Q: The target is the transcription-repair coupling factor from Bacteroidota.

Target sequence: MSSLQKGFVHTVFFWLKEKDNAEHRAGLRAGILKLAENELIATAHVGAPADTNREVIDSTFDFSITFIFKNKADHDEYQIHPKHLVFIDTCAHLWTKVQVYDAEGL

Starting minibinder: GPEPTPAQIRRAAARFAKAEKRAKAARQRNPDGQASQISFFQEFIADLQEELRTASGSVRRDAEDLLEQARRNLRIVRVDPSALDA

Computed backbone of the complex, before any changes:
């Protein structure tokens, strides 16, 4: 029997500026994986578009993260953490768009 | 999409390692989080300006994009350190 997550879920989708630039793609991938090592994150998923094809599915992103934090305070600490700073500095020039969804557990 | 070469992978890893060292040094000099972030970006900008003195091709283009973003992020953290993206 599974239980509902009661934490804070931070979800981000990334669109690369230059989708055919292998160095950029490798850089963003590596940066996301390093970011996911932050111990403030209780559970992490890092992904790319799945092989699913329905009208309601947006598969145009290049990478996704879903980070579950115990609470909003841990997420807020993540936002100012040195590891997040390093991620932004080394990777933010690689994307043209990010889409963020922050959700509190019900 | 295209597969990166070993050299491209190594270059990306080197940038992250250098950024981690810079962040640690900035935090040691400035335990205040905002001051640490400002110090980090100032050093990053200086390093990029030096790199651009000799960079060419795609390496130069990436360094120019990094410099633009570093300057934008310096402005952001001077106002609100928590406002950086993602």
């Amino acid at each position: 029997m599974s239980s509902l997550q009661k934490g804070f879920v931070h979800t981000v989708f990334f669109w690369l500026k230059e989708k055919d630039n292998a160095e950029h793609r490798a850089g963003l991938r590596a940066g996301i994986l390093k970011l996911a090592e932050n111990e403030l994150i209780a559970t992490a998923h890092v992904g790319a578009p799945a092989d699913t094809n329905r009208e309601v599915i947006d598969s145009t992103f290049d990478f996704s993260i879903t980070f579950i934090f115990k609470n909003k305070a841990d997420h807020d600490e993540y936002q100012i953490h040195p590891k997040h700073l390093v991620f932004i500095d080394t990777c933010a020039h690689l994307w043209t768009k990010v889409q963020v969804y922050d959700a509190e557990g019900l | 999409g295209p597969e990166p070469t070993p050299a491209q992978i190594r270059r990306a890893a080197a940038r992250f390692a250098k950024a981690e060292k810079r962040a640690k040094a900035a935090r040691q000099r400035n335990p205040d989080g905002q001051a640490s972030q400002i110090s980090f970006f100032q050093e990053f900008i200086a390093d990029l300006q030096e790199e651009l003195r000799t960079a060419s091709g795609s390496v130069r283009r990436d360094a120019e994009d990094l410099l633009e973003q570093a300057r934008r992020n310096l402005r952001i953290v001077r106002v609100d350190p928590s406002a950086l993206d993602a």

Every structure here, and every gain, loss or lack of change in binding, is computed rather than measured.

What does F40H do in the binder's second helix?

A: Predicted binding is greatly improved, and this mutant becomes the incumbent, the design to beat. Phenylalanine rests against the target's L85 and D89. Histidine keeps both contacts and adds a hydrogen bond to D89. The likely advantage is a ring that still covers the leucine while giving the carboxylate a polar partner.

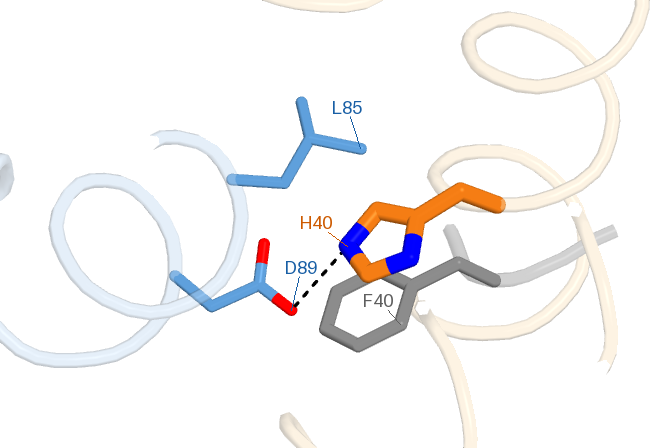
F40H is shown beside target L85 and D89, with the old side chain gray, the new one orange and target residues blue. The close-ups each come from a single predicted structure, whose polar contacts are dashed; some don't hold up in repeat predictions, and the text doesn't count them.

Q: What about H40K at the same position?

A: Computed binding drops sharply, so histidine stays. The mutant has no reliable placement on the target, leaving its contacts unknown. Lysine could in principle pair with target D89, but a flexible charged chain apparently cannot replace a ring here.

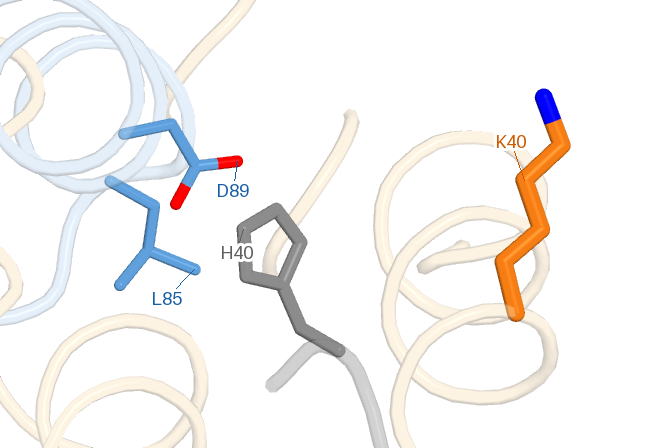
H40K is laid onto the incumbent's pose, with target L85 and D89.

Q: How does D85I fare, in the binder's C-terminal loop?

A: The predicted effect is negative. Either residue touches target V98 and makes a backbone hydrogen bond to target H84. Binder A86 gains contact with target F87, but binder L84 loses its backbone hydrogen bond to target Q79, suggesting that isoleucine shifts how the tail lies.

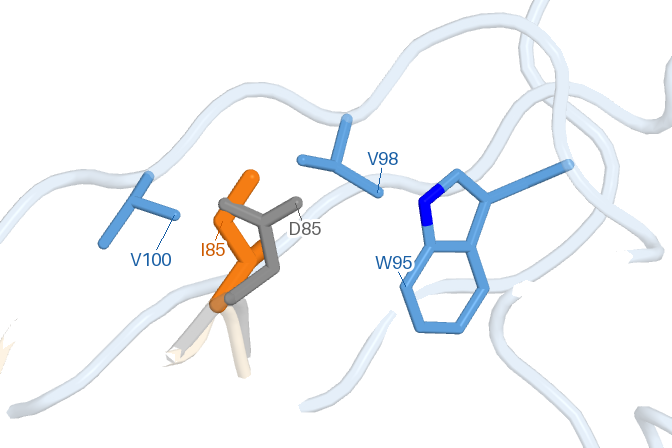
D85I appears with target W95, V98 and V100.

Q: And A23M, in the first helix?

A: It is expected to reduce affinity substantially. Alanine touches target P82, while methionine also reaches L85 and V86. Binder A19, however, loses contact with target D89. The longer side chain may wedge the helices apart, so touching more residues need not mean fitting better.

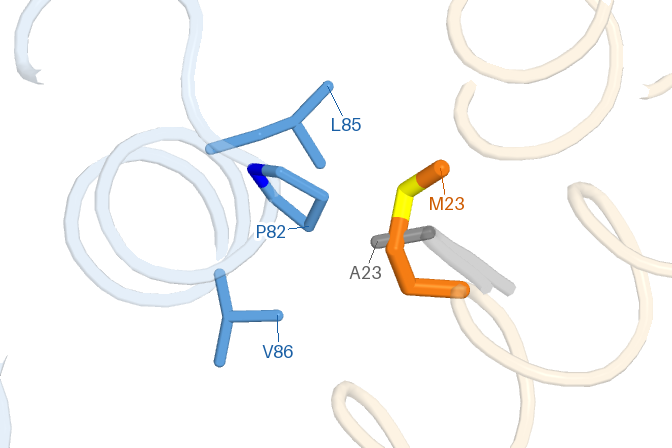
A23M is drawn with target P82, L85 and V86.

Q: What happens one turn along, with R27T?

A: Predicted binding is reduced. Arginine lies against target P82, which threonine only grazes. The shorter side chain probably lacks the reach to cover the proline ring, and its branching is also less suited to a helix.

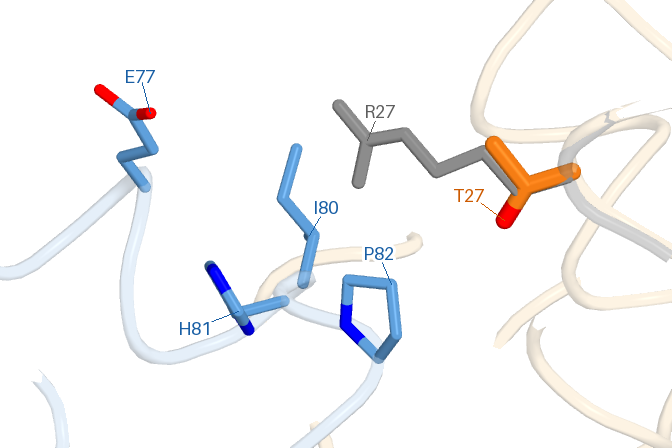
R27T is shown near target E77, I80, H81 and P82.

Q: What does L66M do in the third helix?

A: Computed binding goes up, and the incumbent is now F40H/L66M. Both side chains contact target H93, so the contacts alone do not explain the gain. Flexible, unbranched methionine may settle more comfortably against the ring.

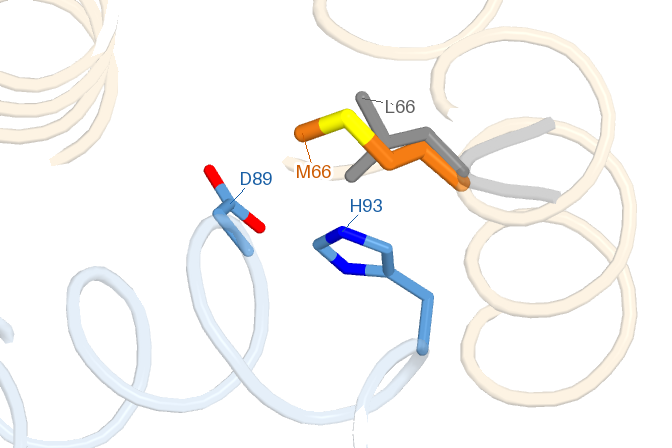
L66M appears beside target D89 and H93.

Q: How about A19F, back in the first helix?

A: This mutant is much less likely to bind, by the model. Alanine sits against target V86 and D89; phenylalanine keeps V86 but trades D89 for T90. The salt bridge from binder R22 to target D89 disappears, as does binder F41's contact with target I88. Although the binder's N-terminus gains contacts, the ring seems too bulky for this close approach.

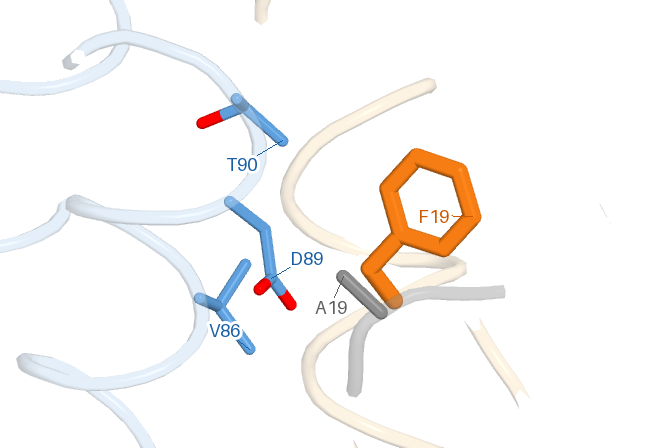
A19F is drawn with target V86, D89 and T90.

Q: And Q8Y, earlier in that helix?

A: Predicted binding is essentially unchanged, and the incumbent stays. Glutamine touches target E23 and hydrogen-bonds to it. Tyrosine also touches it and bonds to its backbone, which looks like an even exchange.

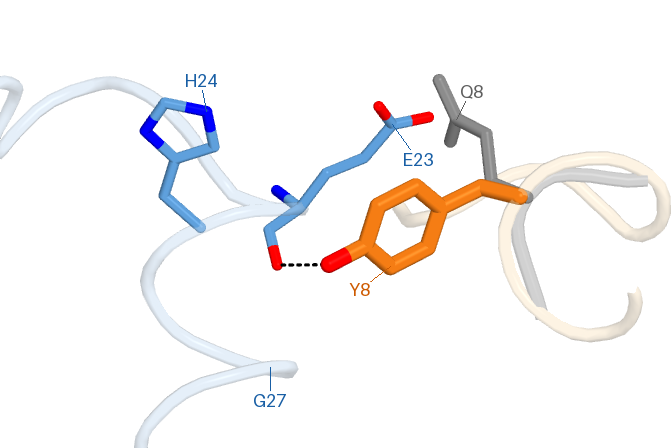
Q8Y is shown with target E23, H24 and G27.

Q: What comes of D65S in the third helix?

A: The predicted effect is neutral, so it is not kept. Aspartate's salt bridge to target K17 becomes a hydrogen bond from serine, and contact with target H93 remains. The charge pair appears to add little, as is common where water competes for both partners.

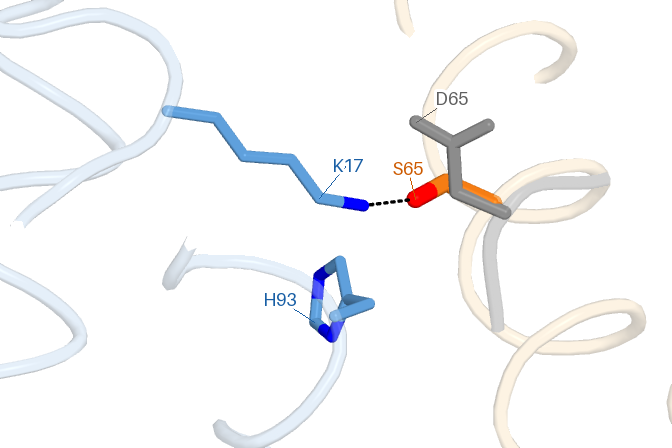
D65S appears with target K17 and H93.

Q: What about Q8E?

A: Computed binding holds about level, and glutamine stays. Glutamate still touches target E23, but replaces the hydrogen bond with two neighbouring negative charges. Since glutamine, tyrosine and glutamate perform alike, this position probably contributes little.

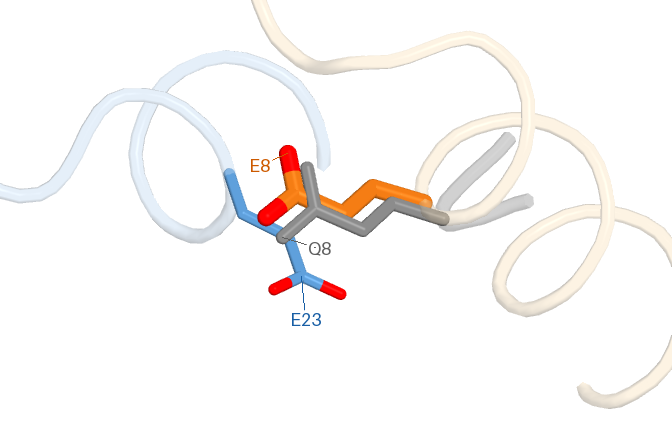
Q8E is drawn next to target E23.

Q: How does Q37V do in the second helix?

A: It makes no appreciable difference to predicted binding and is set aside. Valine keeps glutamine's contact with target L85 and adds I80. Nonpolar neighbours suit valine, but the extra contact brings no evident benefit.

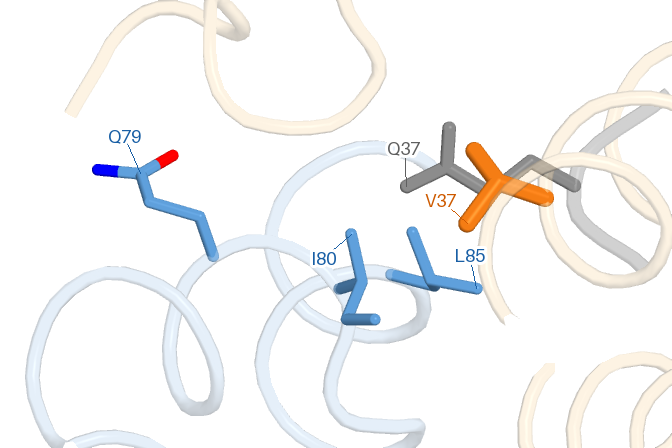
Q37V is shown with target Q79, I80 and L85.

Q: And G1Y, at the binder's N-terminus?

A: Expected affinity is about the same, so glycine remains. It has no steady contact with the target, whereas tyrosine leans on target R25 and hydrogen-bonds to it. Pinning down a mobile chain end may cost as much as that interaction returns.

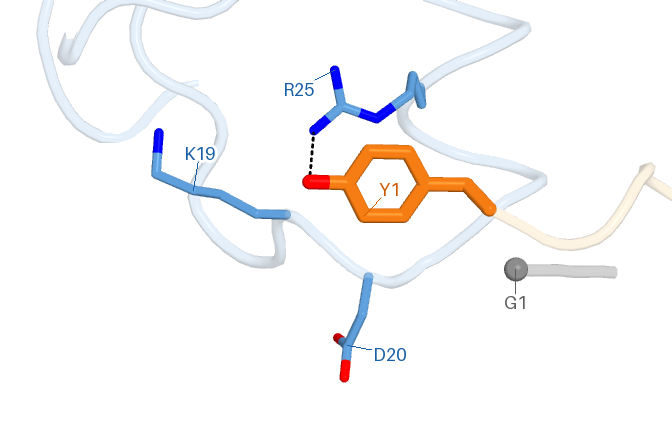
G1Y appears near target K19, D20 and R25.

Q: What does A19L do?

A: Computed binding goes down. Leucine keeps alanine's contact with target V86 but loses D89. As with phenylalanine, binder R22 loses its salt bridge to target D89, and binder E20 leaves target V86, here pairing with target K83 instead. Size is the likely problem, with leucine costing less than the larger phenylalanine.

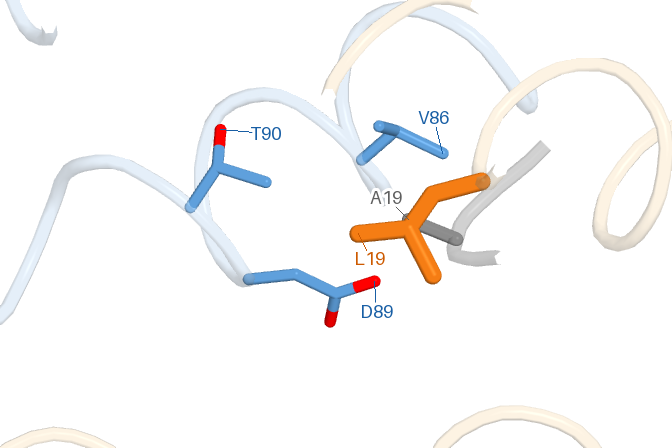
A19L is drawn beside target V86, D89 and T90.

Q: How about D65Q?

A: Modelled binding is effectively unchanged, and the incumbent stands. Glutamine still touches target H93 but gives up the salt bridge to target K17, while binder R61 gains one to target E18. Together with the serine mutant, this suggests that the K17 bridge is dispensable.

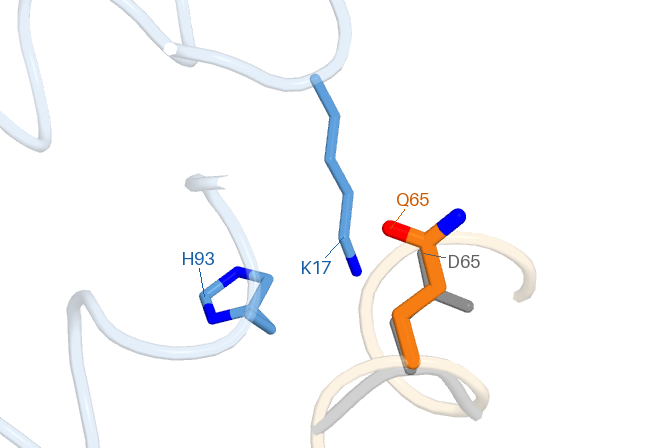
D65Q is shown with target K17 and H93.

Q: And next door, M66K?

A: The predicted effect is strongly negative. Lysine still contacts target H93, but the binder's first helix seems to shift: its F16 picks up target A30, G31 and T90, and its A19 loses target D89. Leucine and methionine both do better, so partly burying a charge is a plausible cause.

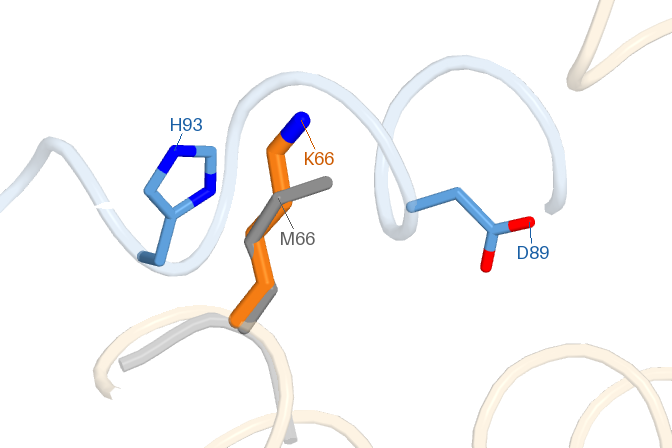
M66K appears with target D89 and H93.

Q: What happens with F44Q in the second helix?

A: It is expected to enhance affinity, and it joins the incumbent. Phenylalanine merely rests against target D89. Glutamine keeps that contact and hydrogen-bonds to both the side chain and the backbone of D89. As at binder position 40, this aspartate seems to prefer a neutral hydrogen-bond donor to a nonpolar ring.

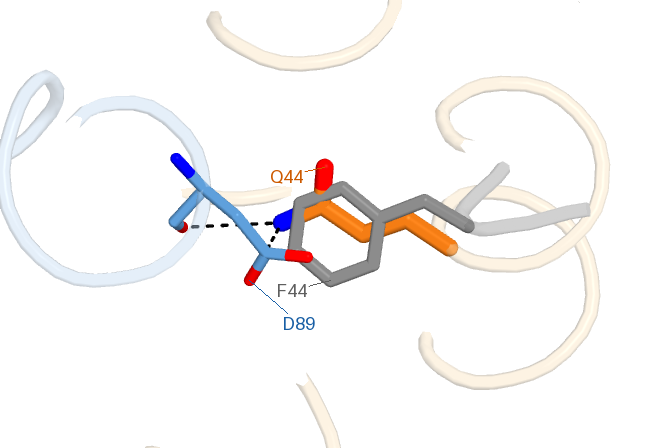
F44Q is drawn beside target D89.

Q: What about F41Y, in the same helix?

A: Predicted binding is reduced, so phenylalanine stays. It touches target L85 and I88, whereas tyrosine keeps only L85. The added hydroxyl may be poorly accommodated at this hydrophobic patch, displacing the ring.

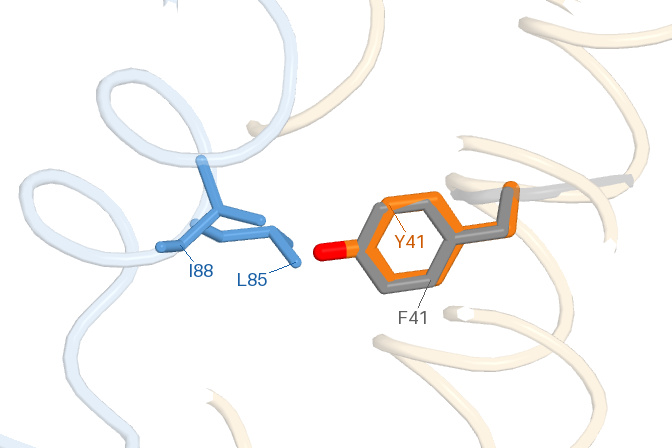
F41Y is shown with target L85 and I88.

Q: Which design ranks highest overall?

A: The F40H/F44Q/L66M mutant does, with predicted binding greatly improved over the start.

Its sequence: GPEPTPAQIRRAAARFAKAEKRAKAARQRNPDGQASQISHFQEQIADLQEELRTASGSVRRDAEDMLEQARRNLRIVRVDPSALDA

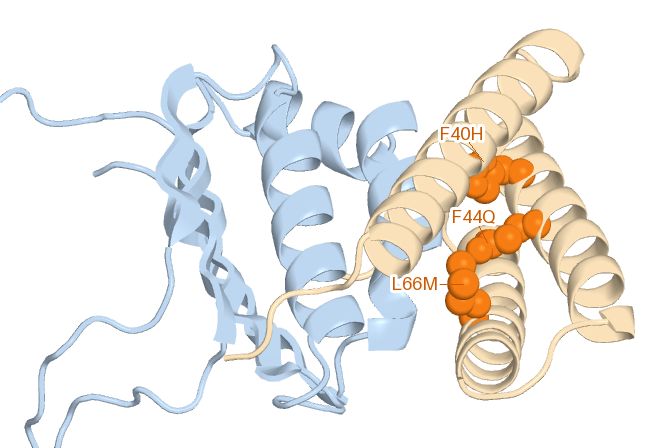
The whole final complex is shown with the target pale blue, the binder pale orange and the side chains that differ from the start as orange spheres.

Q: What does this target want from a binder?

A: The predictions favor polar partners around target D89: histidine at binder position 40, glutamine at 44 and a preserved salt bridge from R22. Nearby they favor nonpolar side chains, with binder F41 against target L85 and I88, and binder M66 against target H93. In the binder's first helix, they favor small alanines at 19 and 23 and the long R27 reaching target P82. The binder's tail, held by backbone hydrogen bonds, does better with aspartate than isoleucine at 85.

Binder positions 1, 8, 37 and 65 tolerate the mutations tried, without predicted gain. The changes to avoid, by the model, are bulk at 19 or 23, lysine at 40 or 66, threonine at 27 and tyrosine at 41.